# Editing a nanobody against an IS110 family transposase

The target is an IS110 family transposase from Pseudomonadota.

Target sequence, possibly a single domain: MFYLGIDVCKKTLDCMLLDTSTGKAKSKSIPNTSAGFVQLLEWLAKQKAPDAHVVLEPTGVYHEPAALALSDAGLTLSLVNPAQARQFAHGLG

Starting nanobody, numbered sequentially along the chain: DVQLQESGGGLVQAGGSLRLSCAASGSTDLFIFMGWWRQAPGKEREFVARIIRTGGPYLADSVKGRFTISIDSAENTLALQMNRLKPEDTAVYYCFAVLENRYWGQGTQVTVSS

The two are predicted to dock like this:
């Protein structure tokens, strides 16, 4: 099971992909643009996680384009605060 | 300004095939990614498939192995080849495309009779 945590900034998405079966994580930073969303989907495919569950931290309105694009691509999304995102990445339970 | 036009829907018996097409007009910067969603009566929209020009296709588990998604960038056309259709595939199928904005077609009805 893969979870994708995204920290959304005005110009970038800072992504962390967590494999819950191994506890291993990988990180990537991409542009907060339509081209960047494609890069993210390509990266997920290469990591064999094309259906990762996305966890986004809301940052004003900057997260809305990414959230819509990823939802349109068929990914499951949750909007969370920073504390919940950190617990999630730690493999919380 | 982008406009999407679906075609190819219709009535087919279970086990049959249909090919849906989605023609895009307006922008020459065609598509960071495109795909298909469907909605059966009384149900929420369900993801079917997406394709990225550089990343290839991804299909939902419910249609994997039966459906194929493709794009002809020269003609700005998205296609969904649907084989071994089941009554559960009955729905309105919507084409979508993502650029700076989200674009959706009007939908095309697919009805699979048992």
């Amino acid at each position: 099971m893969f979870y994708l945590g995204i920290d959304v900034c005005k110009k970038t998405l800072d992504c962390m992909l967590l494999d819950t079966s191994t506890g291993k994580a990988k990180s990537k930073s991409i542009p907060n643009t339509s081209a960047g969303f494609v890069q993210l989907l390509e990266w997920l495919a290469k990591q064999k996680a094309p259906d990762a569950h996305v966890v986004l931290e809301p940052t004003g309105v900057y997260h809305e384009p990414a959230a819509l694009a990823l939802s349109d691509a068929g990914l499951t999304l949750s909007l969370v605060n920073p504390a919940q995102a950190r617990q999630f990445a730690h493999g919380l339970g | 300004d982008v406009q999407l036009q679906e075609s190819g829907g219709g009535l087919v018996q279970a086990g049959g095939s249909l090919r849906l097409s989605c023609a895009a007009s307006g922008s020459t910067d065609l598509f960071i990614f495109m795909g298909w969603w469907r909605q059966a009566p009384g149900k929420e929209r369900e993801f079917v498939a997406r394709i990225i020009r550089t990343g290839g296709p991804y299909l939902a588990d419910s249609v994997k192995g039966r459906f194929t998604i493709s794009i002809d960038s020269a003609e700005n056309t998205l296609a969904l080849q649907m084989n071994r259709l089941k009554p559960e595939d009955t729905a309105v199928y919507y084409c979508f495309a993502v650029l700076e904005n989200r674009y959706w077609g009007q939908g095309t009805q697919v009805t699979v009779s048992s």

All structures and binding outcomes here are computed, and none has been tested experimentally.

## Mutant 1: L99A and R102A

The binder's Leu99 makes a backbone hydrogen bond to target Ser34, while its CDR3 neighbor Arg102 rests against target Leu68 and forms a salt bridge with Asp72. The predicted effect on target binding is strongly unfavorable. No reliable complex emerges, plausibly because alanine cannot replace the charge pair.

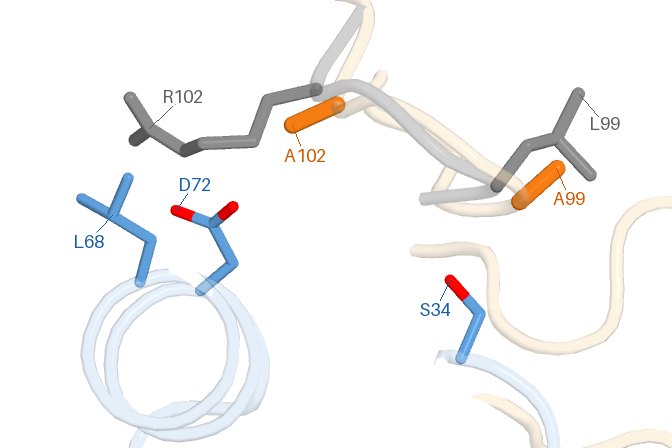
R102A and L99A overlaid on the parent's pose near target Ser34, Leu68 and Asp72, with old side chains gray, new ones orange and target residues blue. The close-ups each come from a single predicted structure, whose polar contacts are dashed; the text counts only contacts that most of the models share.

## Mutant 2: I52F and G55S

In CDR2, Ile52 sits against target Leu41, and Gly55 grazes target Glu42. Probably, these edits leave the binder holding the target much less tightly, as modelled. Its placement becomes uncertain. The ring may fit poorly, or serine may restrict the loop.

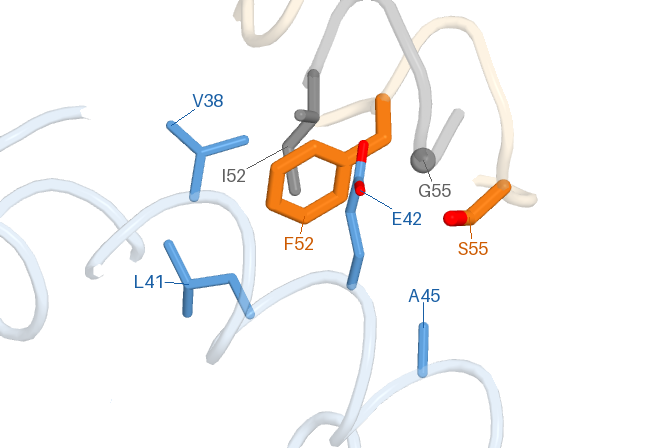
I52F and G55S beside target Val38, Leu41, Glu42 and Ala45.

## Mutant 3: F33I and Y58G

Phe33 in CDR1 contacts target Leu41, Asp72 and Ala73, and Tyr58 in CDR2 lies against target Pro50 and Asp51. Put simply, the pair is predicted to make this binder stick far less tightly. There is no dependable structure to inspect, but removing both rings may sacrifice too much packing.

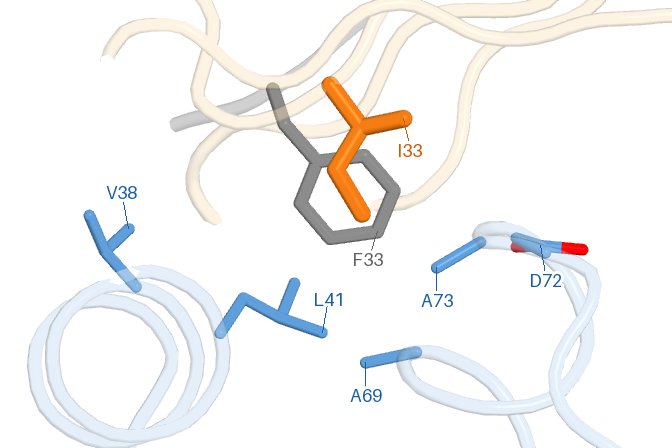
F33I near target Leu41, Asp72 and Ala73.

## Mutant 4: G56I and L99D

Gly56 in CDR2 has no consistent target contact, while the binder's Leu99 hydrogen-bonds through its backbone to target Ser34. The computed effect on binding is strongly favorable, and this becomes the parent sequence.

Ile56 brushes target Glu42 and Ala45, Asp99 only skims target Ser34, and binder Ile52 gains packing against Glu42. Isoleucine may help settle CDR2 against the helix, although such light contacts do not fully explain so large a gain.

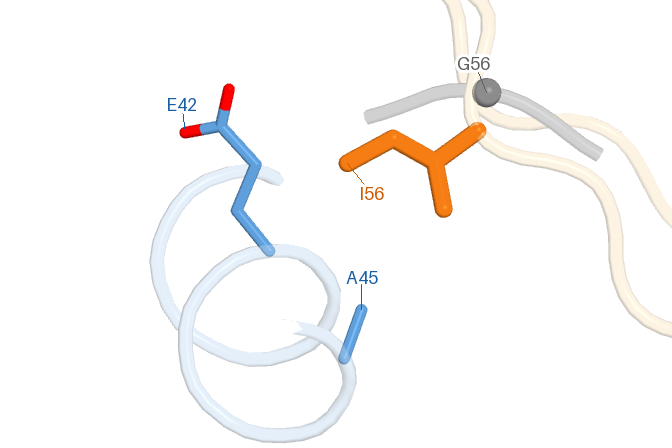
G56I beside target Glu42 and Ala45.

## Mutant 5: F33D and Y58R

The binder's Phe33 covers target Leu41, Asp72 and Ala73, and its Tyr58 meets target Pro50 and Asp51. These edits probably leave binding much weaker, according to the prediction. No convincing binding mode remains. Aspartate would put a negative charge beside both nonpolar residues and target Asp72, which is likely costly.

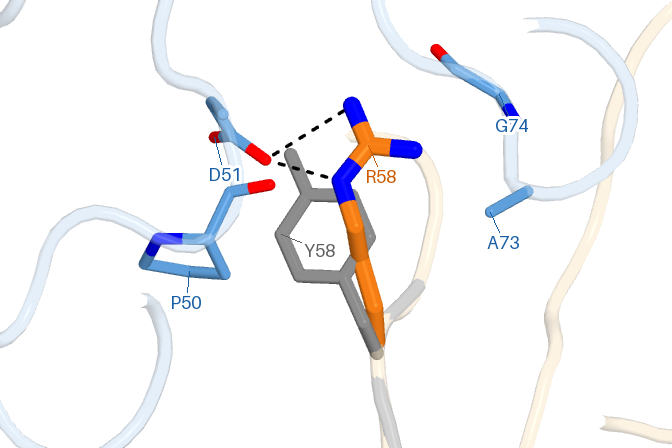
Y58R near target Pro50, Asp51, Ala73 and Gly74.

## Mutant 6: I52M and R102Y

Binder Ile52 touches target Leu41 and Glu42, while binder Arg102 contacts target Leu68 and pairs with Asp72. In short, this mutant is expected to stick far less tightly. It cannot be placed reliably. Tyrosine lacks the charge for a salt bridge, and flexible methionine may pack less snugly than isoleucine.

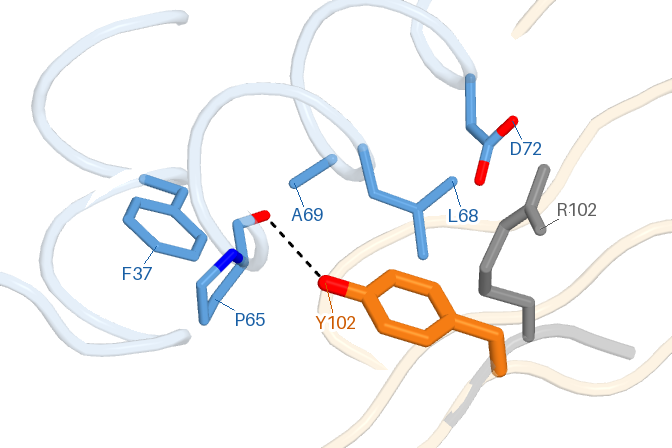
R102Y near target Pro65, Leu68, Ala69 and Asp72.

## Mutant 7: F33N and D99N

Binder Phe33 presses against target Leu41, Asp72 and Ala73, whereas binder Asp99 just reaches target Ser34. For target binding, the prediction is unfavorable.

Asn33 only grazes target Ala69, Asp72 and Ala73, and Asn99 has no stable contact. Framework Trp37 also loses its hydrogen bond to the target's Asp72 backbone. A small polar residue at 33 seems to underfill this patch.

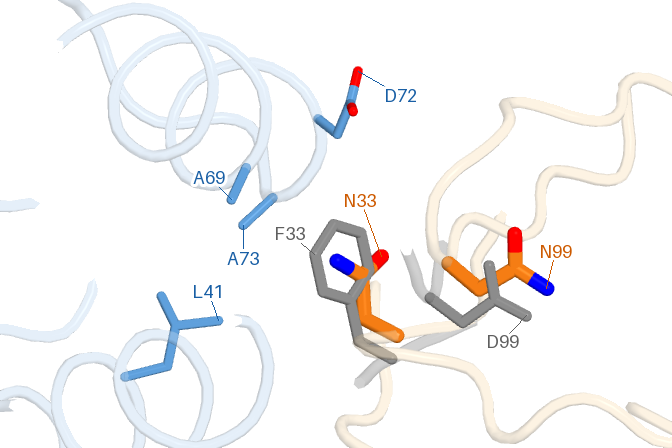
F33N and D99N with target Leu41, Ala69, Asp72 and Ala73.

## Mutant 8: I32R and F33L

In CDR1, Ile32 lies on target Ser34, Phe37 and Val38, and Phe33 on target Leu41, Asp72 and Ala73. Probably, the pair leaves the binder holding on more tightly, as computed, so it becomes the parent sequence.

Arg32 hydrogen-bonds to target Ser34 and lies along Ala35 and Val38. Leu33 retains target Leu41 and Ala73. Binder Ile52 gains target Val38, while Arg102 loses packing against target Asp72 but keeps the salt bridge. The gain may come from adding a hydrogen bond while preserving nonpolar contact.

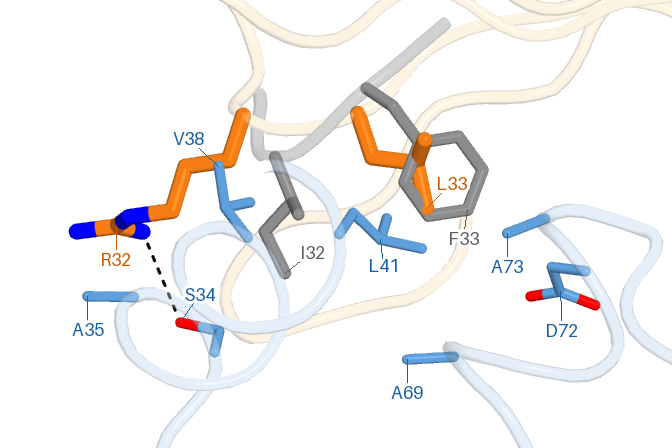
I32R and F33L near target Ser34, Ala35, Val38, Leu41 and Ala73.

## Mutant 9: L33T and Y58R

Binder Leu33 contacts target Leu41 and Ala73, and binder Tyr58 covers target Pro50 and Asp51. Put simply, the modelled binder sticks much less tightly. No trustworthy arrangement appears. Threonine may be too short and polar, and arginine may replace a flat ring poorly, even near an aspartate.

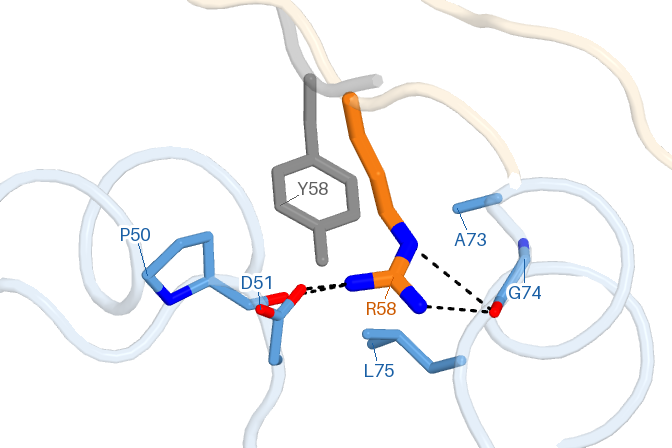
Y58R with target Pro50, Asp51, Ala73, Gly74 and Leu75.

## Mutant 10: I52H and Y58V

Within CDR2, Ile52 spans target Val38, Leu41 and Glu42, and Tyr58 rests on target Pro50 and Asp51. The pair is predicted to be highly unfavorable for binding. The complex is poorly defined, perhaps because histidine brings polarity to a largely nonpolar contact while valine lacks tyrosine's reach.

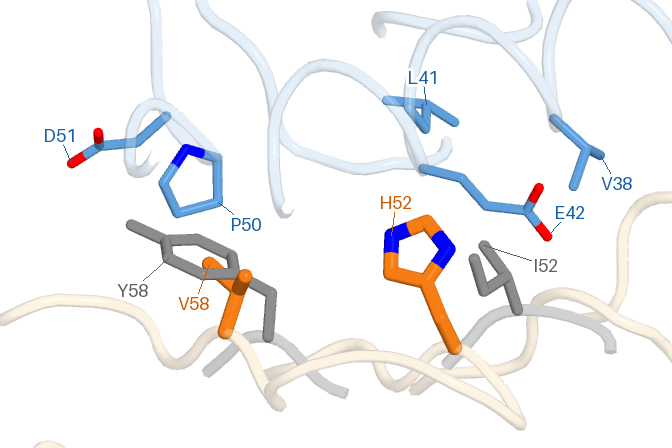
I52H and Y58V near target Val38, Leu41, Glu42, Pro50 and Asp51.

## Mutant 11: Y58F and R102M

Binder Tyr58 meets target Pro50 and Asp51, while binder Arg102 touches target Leu68 and bridges to Asp72. The likely result, by prediction, is much looser binding.

Phe58 keeps the ring's contacts. Met102 and framework Trp104 touch target Asp72, but the salt bridge is gone. Binder Leu33 also loses target Ala73, Ile52 loses target Leu41, and Thr54 loses its hydrogen bond to target Glu42. The missing charge is the likelier culprit, though neither edit is tested alone.

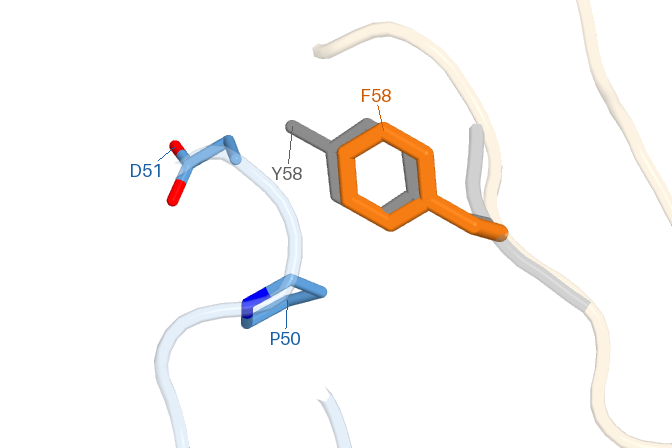
Y58F beside target Pro50 and Asp51.

## Mutant 12: Y58G and V98I

Binder Tyr58 lies against target Pro50 and Asp51, and Val98 in CDR3 against target Asp72. Simply put, these edits are expected to make the binder stick far less tightly.

Gly58 makes no lasting contact, and binder Arg32 loses packing against target Ser34. Ile98 reaches target Ala69 as well as Asp72, and binder Lys64 gains a salt bridge to target Asp51. Apparently these additions cannot make up for the ring.

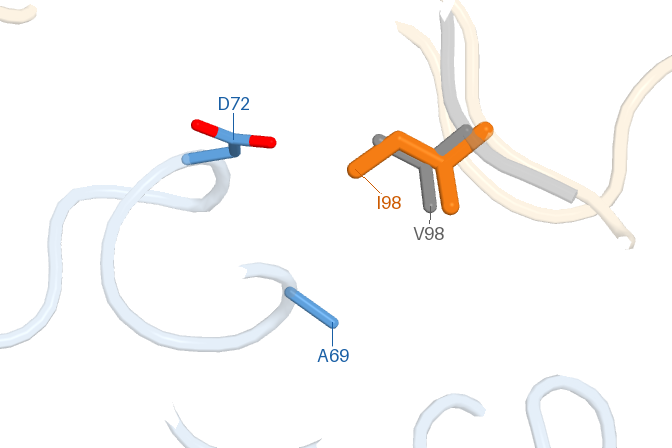
V98I beside target Ala69 and Asp72.

## Mutant 13: L33D and R50K

Binder Leu33 touches target Leu41 and Ala73, while Arg50 in CDR2 hydrogen-bonds to the backbone of target Pro50 and Ala73. The computed effect on binding is very unfavorable. The binder finds no clear placement. Lysine probably cannot span both backbone sites as arginine's forked tip does, and aspartate is a poor match for nonpolar surface.

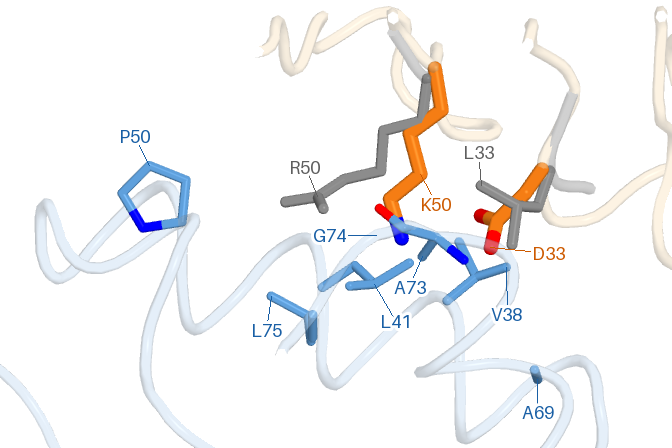
R50K and L33D overlaid on the parent's pose near target Leu41, Pro50 and Ala73.

## Mutant 14: Y58T and D99L

Binder Tyr58 covers target Pro50 and Asp51, and binder Asp99 lightly contacts target Ser34. Probably, the pair leaves the modelled binder attached much less tightly.

Thr58 only skims the ring's former partners. Leu99 regains the backbone hydrogen bond to target Ser34, but binder Val98 loses target Asp72. Thinner packing at 58 may be responsible, and reverting 99 may contribute.

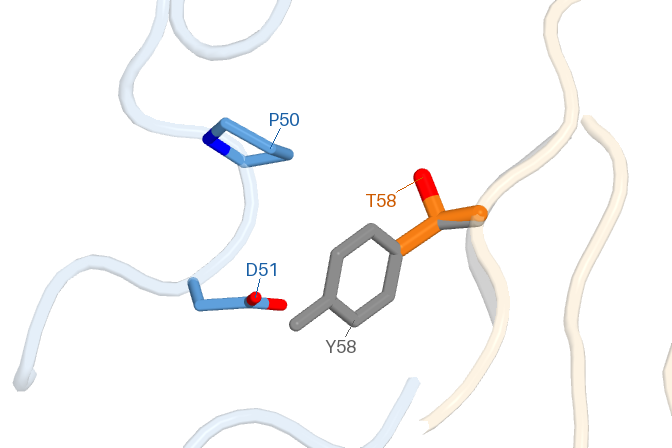
Y58T beside target Pro50 and Asp51.

## Mutant 15: R50Y and I52V

Binder Arg50 bonds to the target backbone at Pro50 and Ala73, while binder Ile52 contacts target Val38, Leu41 and Glu42. In plain terms, the predicted grip is far weaker. No credible complex results. Tyrosine likely cannot reproduce arginine's hydrogen bonds, and valine offers less packing surface.

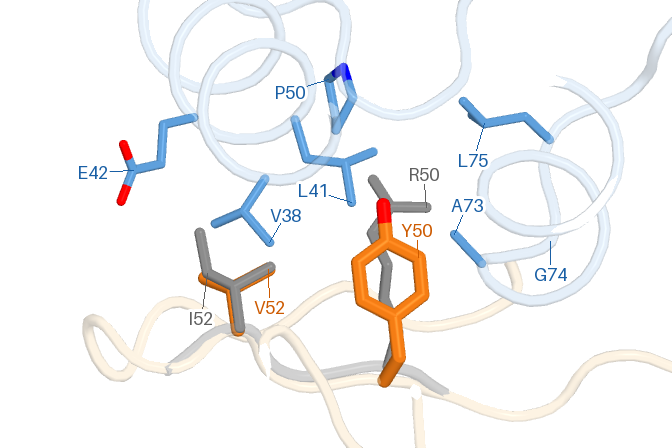
R50Y and I52V overlaid on the parent's pose near target Val38, Leu41, Pro50 and Ala73.

## Mutant 16: L33V and Y58R

Binder Leu33 sits on target Leu41 and Ala73, and binder Tyr58 on target Pro50 and Asp51. The expected effect on binding is strongly unfavorable. As with the earlier Y58R mutants, the binding geometry is unresolved. That casts suspicion on arginine, but each also changes position 33.

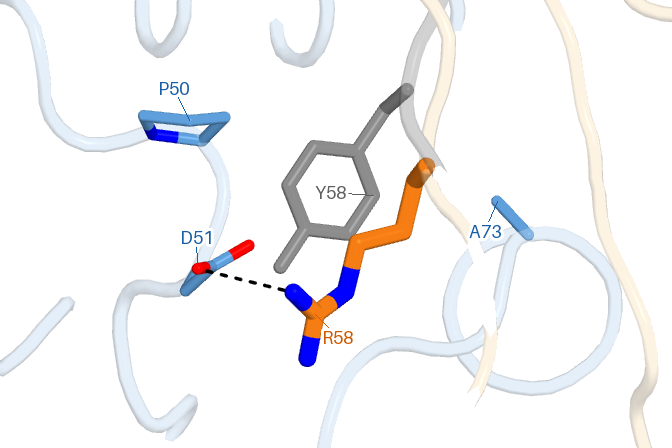
Y58R near target Pro50, Asp51 and Ala73.

## Mutant 17: R32L and L33V

Binder Arg32 hydrogen-bonds to target Ser34 and touches Ala35 and Val38, while binder Leu33 meets target Leu41 and Ala73. These edits probably loosen binding greatly, going by the prediction.

Leu32 touches target Ser34 and Val38 without the hydrogen bond, and Val33 shifts to target Phe37. Binder Trp104 gains target Asp72, but Val98 loses it and Ile52 loses target Val38. Valine may be too short to reach target Leu41.

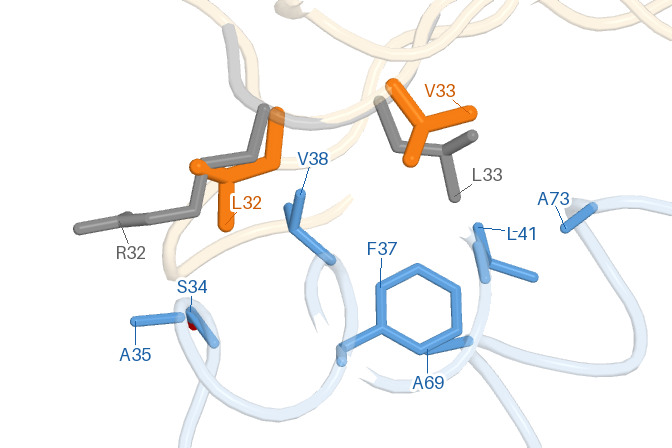
R32L and L33V near target Ser34, Phe37, Val38 and Leu41.

## Mutant 18: R32D and L33I

Again, binder Arg32 starts on target Ser34, Ala35 and Val38, and binder Leu33 on target Leu41 and Ala73. Put simply, the pair is predicted to make this binder stick more tightly, and both edits are kept.

Asp32 hydrogen-bonds to target Ser34 and touches Val38, and Ile33 holds target Leu41. Binder Trp104 gains target Asp72 as Val98 loses it, and Thr54 loses its hydrogen bond to target Glu42. Since opposite charges both work at 32, hydrogen bonding may matter more than charge. The contacts do not clearly explain the net gain.

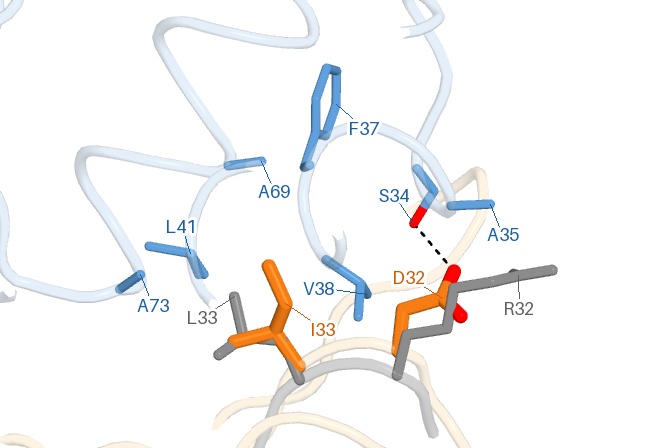
R32D and L33I near target Ser34, Val38, Leu41 and Ala73.

## What this target wants from a binder

Mutant 18 is the best design, with a confidently modelled interface and much better predicted binding than the start. Its net edits are I32D, F33I, G56I and L99D.

Final sequence: DVQLQESGGGLVQAGGSLRLSCAASGSTDLFDIMGWWRQAPGKEREFVARIIRTGIPYLADSVKGRFTISIDSAENTLALQMNRLKPEDTAVYYCFAVDENRYWGQGTQVTVSS

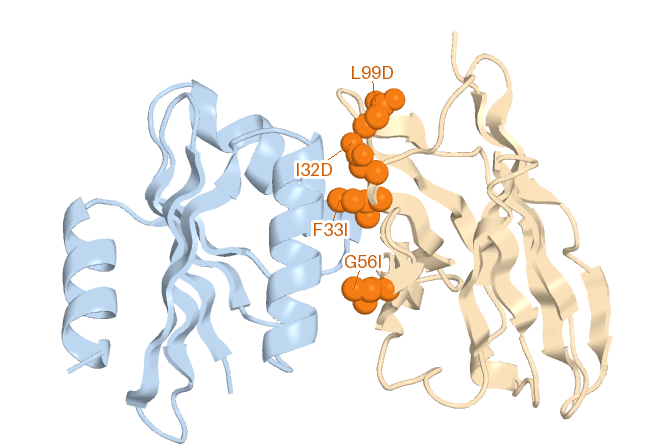
The final complex, with the target pale blue, the binder pale orange and side chains that differ from the start as orange spheres.

Every edit comes paired, so preferences at single positions are inferences. Along the target helix bearing Ser34, Val38 and Leu41, the predictions favor a hydrogen-bonding side chain at binder position 32, a nonpolar one at 33 long enough to reach Leu41, and isoleucine at 52. They also favor Ile56 together with Asp99. In the final model, the former rests on target Glu42 and the latter's backbone bonds to target Ser34.

Elsewhere, the predictions favor keeping binder Arg50 for the target backbone at Pro50 and Ala73, Tyr58 for packing against target Pro50 and Asp51, and Arg102 for the salt bridge to target Asp72. The binder's aromatic Trp37, Phe47, Phe96 and Trp104 cover the target from Asp72 to Gly74.

They disfavor short or polar residues at 33, losing the ring at 58, and replacing Arg50, Ile52 or Arg102, even with a chemically similar residue.